Mutating a nanobody against a Sulfuricurvum toxin

The target is a toxin from an unclassified Sulfuricurvum, possibly just one domain of it: MYRWNEDKNSILKATRGYSFEDAVEVLSKEGVVDHYKHPLSDKYPNQYIYVISLGGYIHYIPYVRDGDSIFLKNIIPSRKLHKHYRGNES

The starting nanobody, numbered sequentially like the target: EVQLVESGGGLVQAGGSLRLSCAASGSISDFDLQRWYRQAPGKQRELVASIIPGGITNYVDSVKGRFTISRDNAENTLYLQMNSLKPEDTAVYYCWDKDGTFGGPAYWGQGTQVTVSS

Predicted starting complex, target first:
Amino acid sequence: MYRWNEDKNSILKATRGYSFEDAVEVLSKEGVVDHYKHPLSDKYPNQYIYVISLGGYIHYIPYVRDGDSIFLKNIIPSRKLHKHYRGNES
Amino acid sequence: EVQLVESGGGLVQAGGSLRLSCAASGSISDFDLQRWYRQAPGKQRELVASIIPGGITNYVDSVKGRFTISRDNAENTLYLQMNSLKPEDTAVYYCWDKDGTFGGPAYWGQGTQVTVSS
Repeated sequence: MYRWNEDKNSILKATRGYSFEDAVEVLSKEGVVDHYKHPLSDKYPNQYIYVISLGGYIHYIPYVRDGDSIFLKNIIPSRKLHKHYRGNES
Repeated sequence: EVQLVESGGGLVQAGGSLRLSCAASGSISDFDLQRWYRQAPGKQRELVASIIPGGITNYVDSVKGRFTISRDNAENTLYLQMNSLKPEDTAVYYCWDKDGTFGGPAYWGQGTQVTVSS
């Protein structure tokens, strides 16, 4: 079960034109480009990263586990990751 | 370094079931991305099923509702339960594991043959 902060979701809709619902649809229908533990594990010891293609661009989604639920913290476009995963494919 | 060994392949009649296993040498992390692929004669290797932490699973359309990917962390083993098998499912099946770190390595198993007779 996916959960998130609704105030954050409203900000995403207003500023980026997408939502956590859009991300969940990508996760369910397309899956992930990559997945790994947050690289800054000392600062974020229980955070993990979904890497997805959303609207044709690479985003990453920090999340934490909360019992049987997945709490999605953000949806972040990344030029660096986009070049890494898509720049080598063109 | 992780070594992956598939087992459970064989000959089966259409409509039958098989369970493939992929045992890893060493610990498979809960953070790993794990997949099954298959390659039929004369075709490119294709993704069959994927599982990631959080219980997210994905399947190619042709196996949805028939195949189930799962993992047993205590036994360090990935499974593919294949039900209602069709001759079109005939292929070499490969397990695949990608380390749960950014830029981490990926490993392939040697493959196990599945043959479904009509």

All structures and effects described here are computed predictions, and none has been confirmed by experiment.

1. Q: What do Arg35→Ile and Phe102→Leu do together? The nanobody's Arg35, in CDR1, hydrogen-bonds to the backbone of target Val32, while its Phe102, in CDR3, rests against target Tyr36, Leu81 and His84. A: Predicted binding is sharply reduced, and no reliable binding mode emerges. Isoleucine cannot make that side-chain hydrogen bond and leucine offers less surface than a ring, so either could be responsible. The starting design remains the baseline.

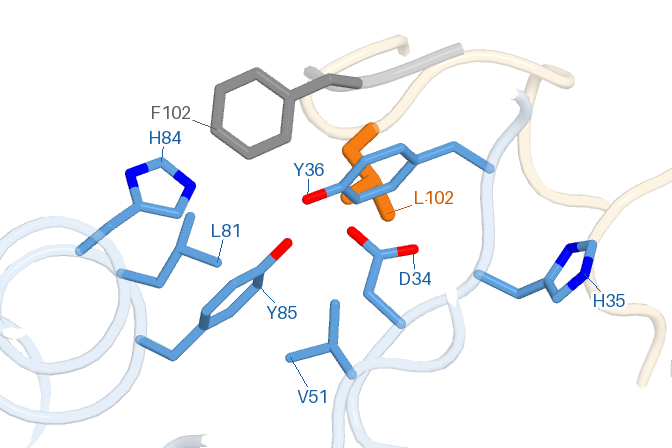
Phe102→Leu overlaid on the baseline pose near target Tyr36, Leu81 and His84, with the old side chain gray, the new one orange and target residues blue. Throughout, dashed lines are the polar contacts of just the one model drawn; a bond that most other predictions lack is treated as absent in the text.

2. Q: How does Pro53→Asp fare in CDR2? The proline lies against target His35, and its backbone hydrogen-bonds to target Tyr50. A: The mutation is predicted to be neutral and is not kept. Aspartate trades those contacts for a salt bridge to target Arg65 and a hydrogen bond to target Tyr63, while binder Asn58 loses a hydrogen bond. Gains and losses seem to cancel.

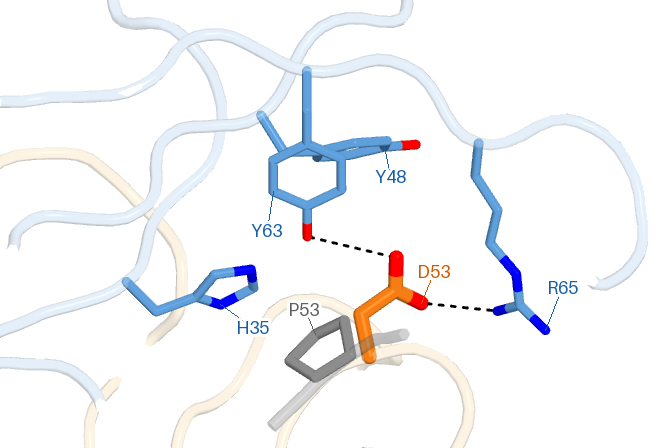
Pro53→Asp with target His35, Tyr63 and Arg65.

3. Q: What happens with Phe31→Met? This CDR1 ring touches target Lys37 and Tyr48, and its backbone bonds to target His35. A: The variant is predicted to bind far worse and is dropped. It cannot be placed on the target with confidence, perhaps because flexible methionine supports the loop less well than a rigid ring.

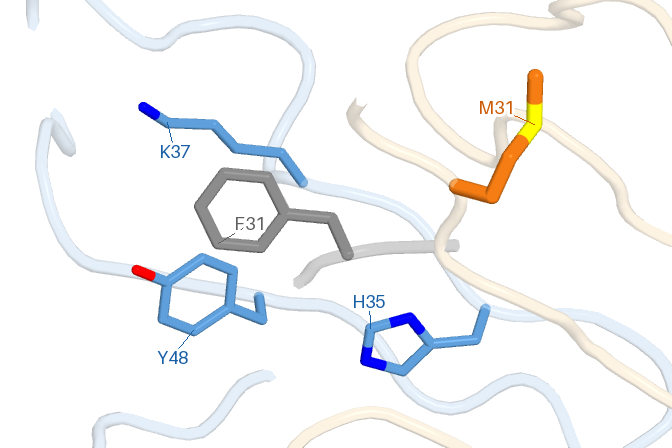
Phe31→Met overlaid on the baseline pose beside target His35, Lys37 and Tyr48.

4. Q: What about Lys98→Asn in CDR3? The lysine lies against target Asp34 and forms a salt bridge with it. A: This comes out far behind in the prediction, with no dependable pose, so lysine stays. Asparagine is shorter and uncharged, which suggests that the charge pair anchors the interface.

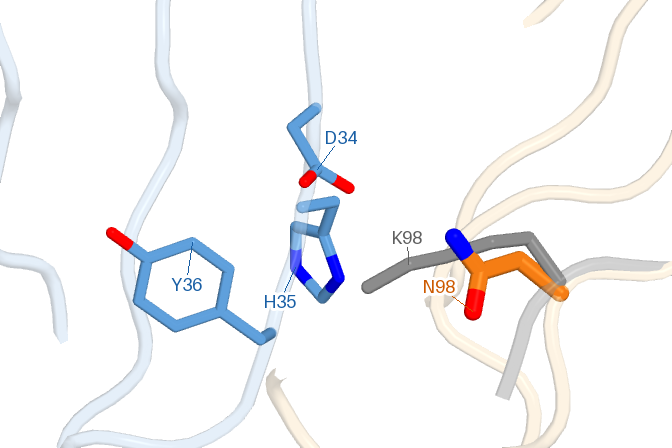
Lys98→Asn overlaid on the baseline pose near target Asp34.

5. Q: What comes of pairing Asp32→Leu with Phe102→Tyr? Binder Asp32, in CDR1, has no consistent target contact, and Phe102 sits against target Tyr36, Leu81 and His84. A: Predicted binding is greatly improved, making this the new baseline. Leu32 nestles against target His35, Tyr36 and Tyr48, and takes over from binder Phe31 the backbone hydrogen bond to His35. Tyr102 touches target Tyr36, Pro39 and Leu81. A nonpolar side chain plausibly suits that cluster of rings better than a carboxylate, though this step cannot divide the credit.

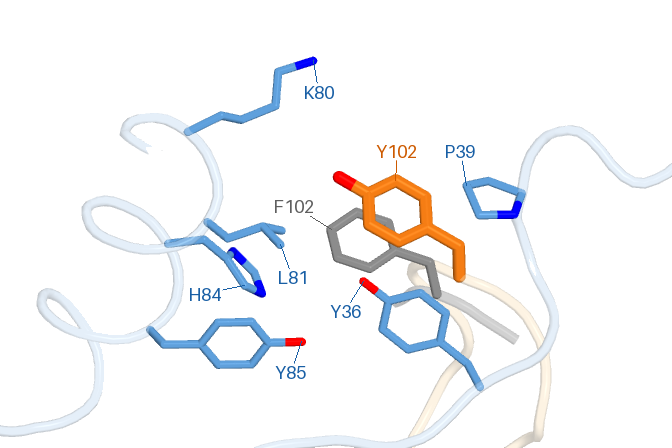
Phe102→Tyr among target Tyr36, Pro39, Lys80, Leu81 and His84.

6. Q: What is the effect of Gly54→Leu? This CDR2 glycine makes no lasting contact with the target. A: The mutation is expected to enhance affinity and joins the baseline. Leucine reaches target Arg65 and Ile70, probably burying surface that glycine leaves uncovered.

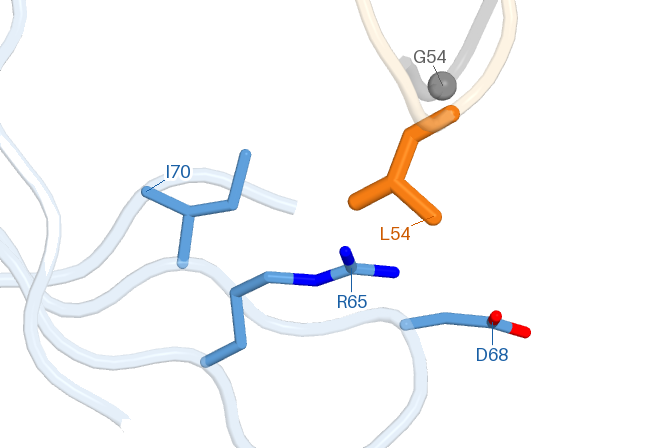
Gly54→Leu beside target Arg65, Asp68 and Ile70.

7. Q: How do Leu33→Phe and Leu54→Phe perform together? Binder Leu33, in CDR1, touches target Val32 and Asp34, and Leu54 touches target Arg65 and Ile70. A: The pair is predicted to be deleterious and is discarded. Phe54 keeps the same partners and Phe33 adds target Val33 and His35, but binder Arg35 loses its hydrogen bonds to the backbone of target Val32 and Val33. The extra bulk may push the arginine away, although neither mutation is tested alone.

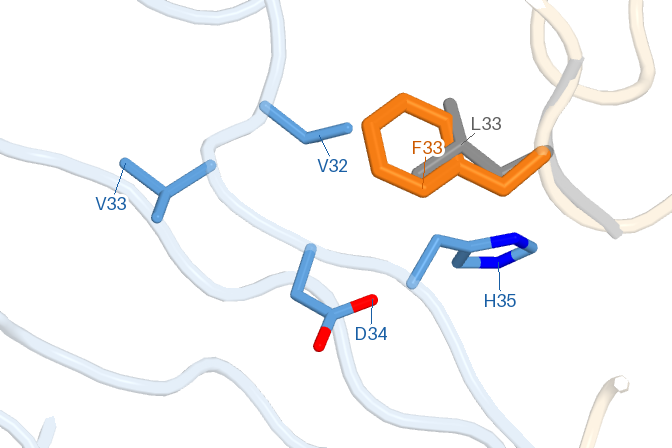
Leu33→Phe along target Val32, Val33, Asp34 and His35.

8. Q: What follows from Ile56→Thr plus Thr101→Tyr? In CDR2, Ile56 only grazes target Tyr2 and Tyr50, and in CDR3, Thr101 brushes target Tyr36. A: Predicted binding is heavily reduced, so both are left behind. Thr56 skims target Tyr2 and Leu27, Tyr101 and binder Asp30 meet target Lys37, and binder Asn58 loses its hydrogen bond to target Leu27. These modest shifts do not readily explain so large a drop.

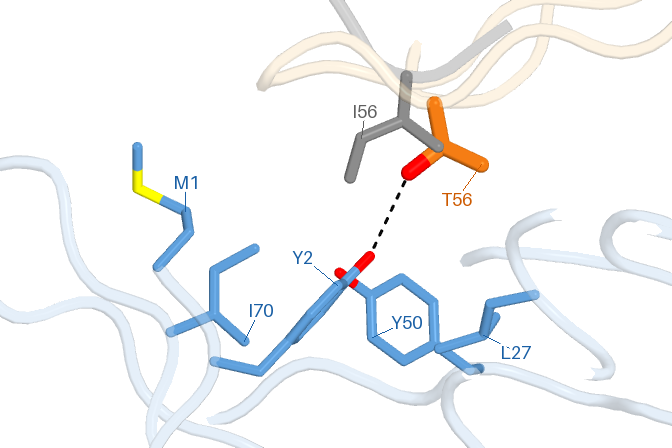
Ile56→Thr near target Tyr2, Leu27 and Tyr50.

9. Q: What if Pro53→Asp is combined with Gly103→Leu? Pro53 rests on target His35, while Gly103, in CDR3, has no regular partner. A: Predicted binding is essentially unchanged, and the baseline stands. Asp53 again pairs with target Arg65 and Leu103 reaches target His84, but the proline's contact goes, as does that of binder Ile52 with target Val32. The mutations could each be neutral or could offset one another.

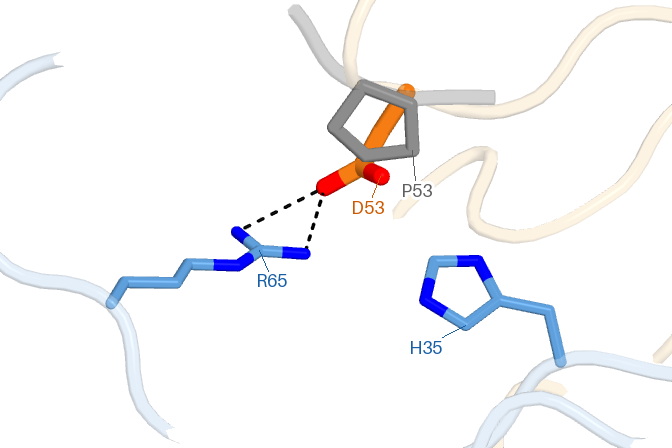
Pro53→Asp with target His35 and Arg65.

10. Q: How does Leu32→Arg play out? The binder's leucine sits against target His35, Tyr36 and Tyr48, with a backbone hydrogen bond to His35. A: The prediction puts this variant far behind, and leucine stays. Arginine holds no stable contact, though binder Phe31 returns to target Tyr48. With aspartate also unengaged here, the patch appears to want a nonpolar side chain rather than either charge.

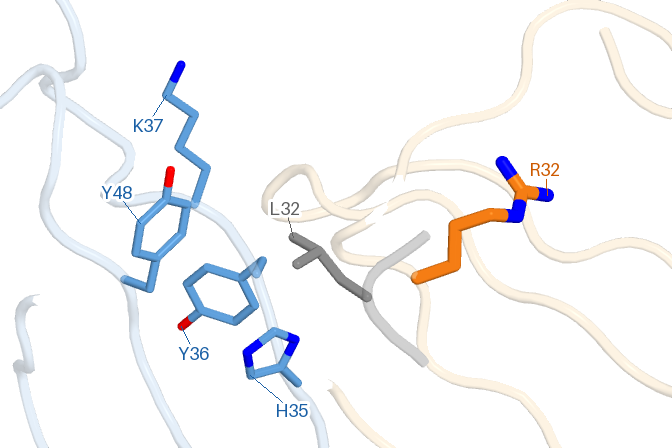
Leu32→Arg near target His35, Tyr36, Lys37 and Tyr48.

11. Q: What do Asn58→Tyr and Tyr102→Phe bring? Asn58, in CDR2, hydrogen-bonds to the backbone of target Leu27 and Ser28 and touches target Glu30 and Gly31. Tyr102 lies on target Tyr36 and Pro39. A: The combination is predicted to be neutral and is not adopted. Tyr58 gives up the hydrogen bonds and covers target Lys29, Glu30 and Gly31, while Phe102 contacts target Tyr36 and Leu81. Either ring may serve at 102, unless the two effects cancel.

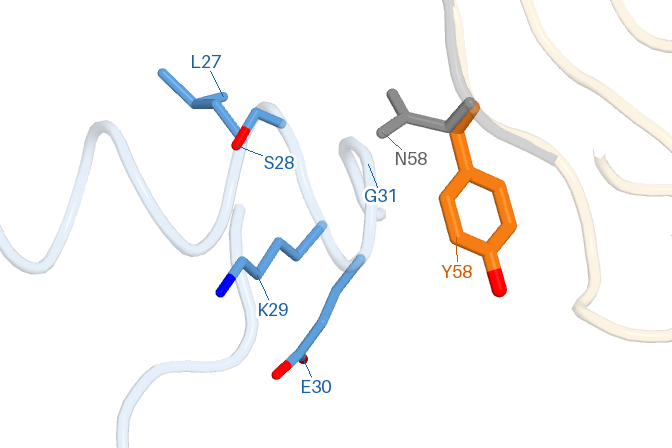
Asn58→Tyr beside target Leu27 through Gly31.

12. Q: And Asn58→Tyr alone, replacing those same contacts with target Leu27, Ser28, Glu30 and Gly31? A: Predicted binding is again about level, so asparagine remains. The ring's packing on target Lys29, Glu30 and Gly31 apparently makes up for the lost hydrogen bonds. Taken with step 11, this implies that the Tyr102 hydroxyl adds little, and points to Leu32 as the main gain in step 5.

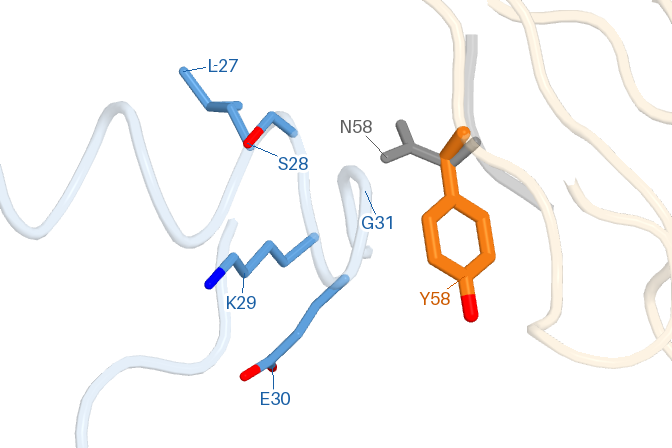
Asn58→Tyr alone, with target Leu27, Ser28, Lys29, Glu30 and Gly31.

13. Q: What does Thr101→Asp do? The threonine makes only glancing contact with target Tyr36. A: It is expected to reduce affinity severely and is set aside. Aspartate just brushes target Tyr36 and Lys37, with no salt bridge. Farther off, binder Leu54 leaves target Arg65, and binder Asn58 shifts a hydrogen bond from target Leu27 to Lys29. Local contacts explain little, so threonine may help shape CDR3, which would also fit step 8.

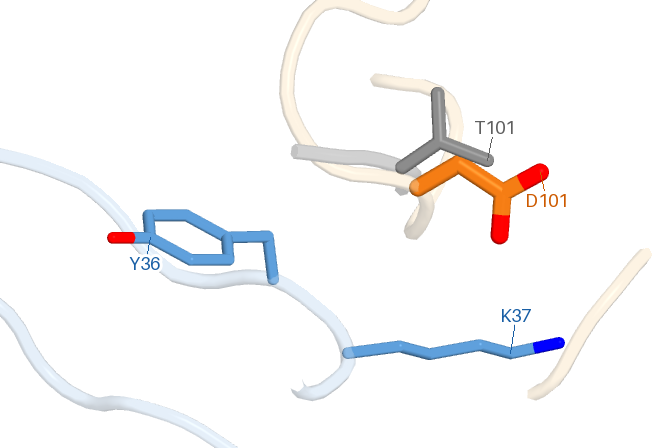
Thr101→Asp near target Tyr36 and Lys37.

14. Q: Where does Leu32→Phe land? The leucine's partners are still target His35, Tyr36 and Tyr48. A: The two residues come out even in the prediction, and leucine is retained. Phenylalanine preserves those contacts and the backbone hydrogen bond, and adds target Lys37. Nonpolar character seems to matter more here than exact shape.

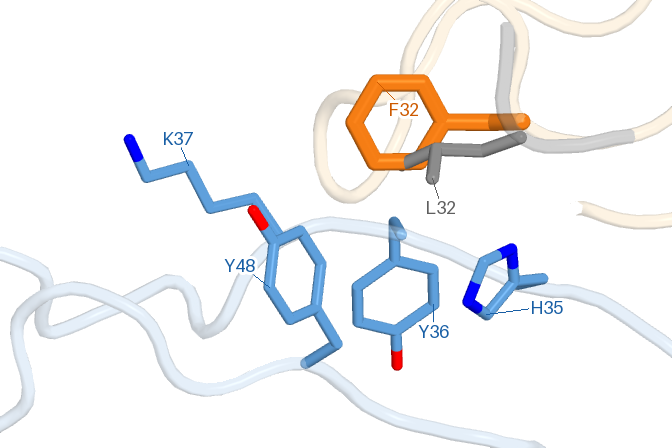
Leu32→Phe against target His35, Tyr36, Lys37 and Tyr48.

15. Q: What does Gly103→Leu do by itself, at a position with no consistent target contact? A: This variant is predicted to bind better and becomes the baseline. Leucine settles against target His84, likely extending the buried surface next to binder Tyr102. In hindsight, Asp53 probably masked this benefit in step 9.

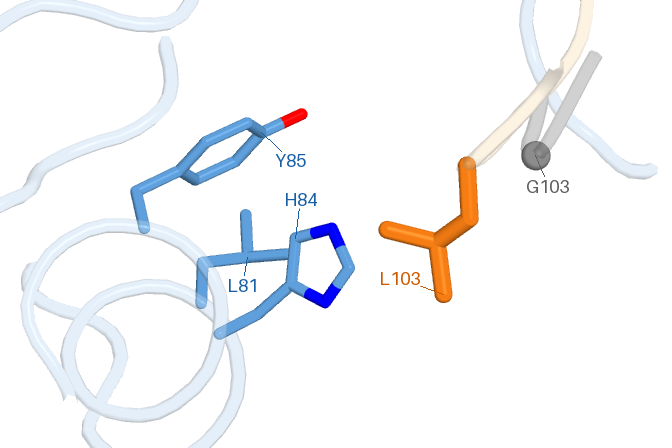
Gly103→Leu near target Leu81, His84 and Tyr85.

16. Q: How do Arg35→Trp and Pro53→Glu fare together? Binder Arg35 hydrogen-bonds to the backbone of target Val32 and Val33, and Pro53 contacts target His35. A: Predicted binding is drastically reduced, no trustworthy pose is found, and neither is kept. A rigid indole is unlikely to reproduce arginine's hydrogen bonds, although the glutamate may share the blame.

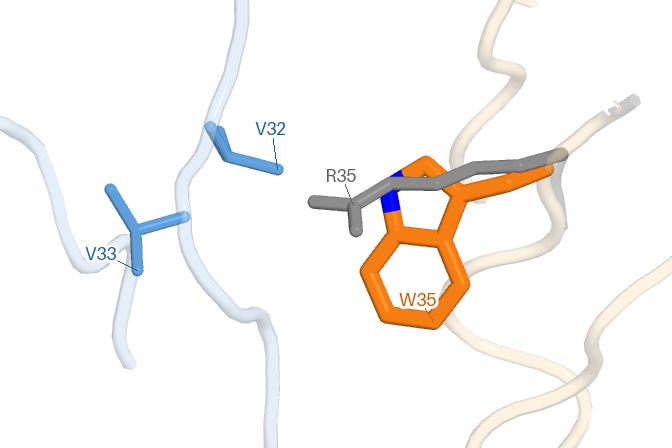
Arg35→Trp overlaid on the baseline pose near target Val32 and Val33.

17. Q: What results from Ile52→Leu with Thr101→Pro? Ile52, in CDR2, lies against target Val32 and Tyr50, while Thr101 lightly touches target Tyr36. A: The pair is predicted to be strongly deleterious and is rejected. Leu52 keeps its partners and adds target His35, and Pro101 still grazes Tyr36, so the contacts offer no explanation. Proline may distort CDR3, but its effect is not isolated.

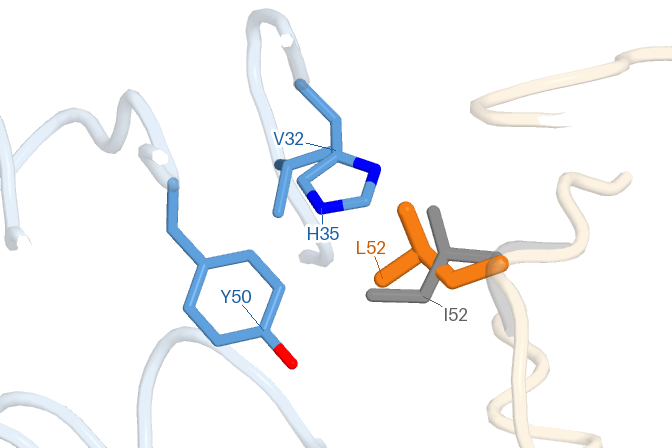
Ile52→Leu with target Val32, His35 and Tyr50.

18. Q: What about Pro53→Glu alone, at the position resting on target His35? A: It comes out behind in the prediction, and proline stays. Like aspartate, glutamate forms a salt bridge with target Arg65 but gives up His35. That exposed charge pair seems at best to repay the loss of proline's packing and rigidity. The drop is milder than in step 16, suggesting that Trp35 contributed there.

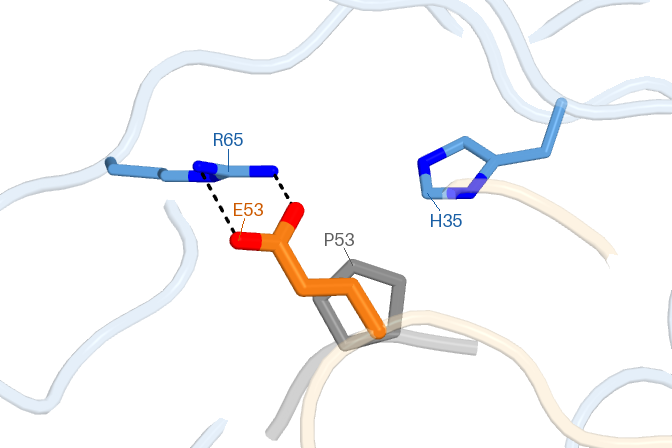
Pro53→Glu with target His35 and Arg65.

The best design is the one from step 15, carrying Asp32→Leu, Gly54→Leu, Phe102→Tyr and Gly103→Leu. It has a confidently modelled interface and is predicted to bind far better than the starting nanobody: EVQLVESGGGLVQAGGSLRLSCAASGSISDFLLQRWYRQAPGKQRELVASIIPLGITNYVDSVKGRFTISRDNAENTLYLQMNSLKPEDTAVYYCWDKDGTYLGPAYWGQGTQVTVSS

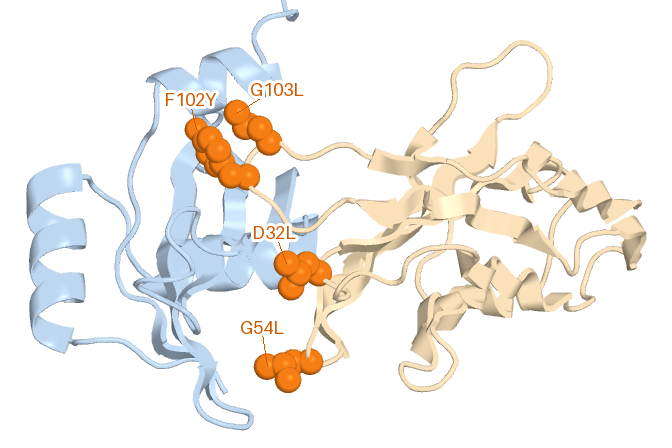
The final complex, with the target pale blue, the binder pale orange and the side chains that differ from the start as orange spheres.

So what does this target want? The predictions favor a binder that grips the strand from target Val32 to Lys37 with polar contacts. Binder Arg35 hydrogen-bonds to the backbone of target Val32 and Val33, Lys98 pairs with target Asp34, and the backbones of Leu32 and Gly100 bond to target His35 and Lys37. Binder Asp30 adds a salt bridge to that lysine.

Around this core, they favor nonpolar packing: leucine or phenylalanine at binder position 32 against target His35, Tyr36 and Tyr48, leucine at 54 against target Ile70, and leucine at 103 against target His84. Tyrosine or phenylalanine suits 102, beside target Tyr36 and Leu81, and either asparagine or tyrosine serves at 58.

The predictions argue against a charge at binder position 32, against enlarging Leu33 and Leu54 together, and against trading Pro53 for an acid to reach target Arg65. They also favor leaving Phe31, Arg35, Lys98 and Thr101 alone, since every variant that changes one of them is predicted to bind far worse, although Arg35 is only ever changed alongside another residue.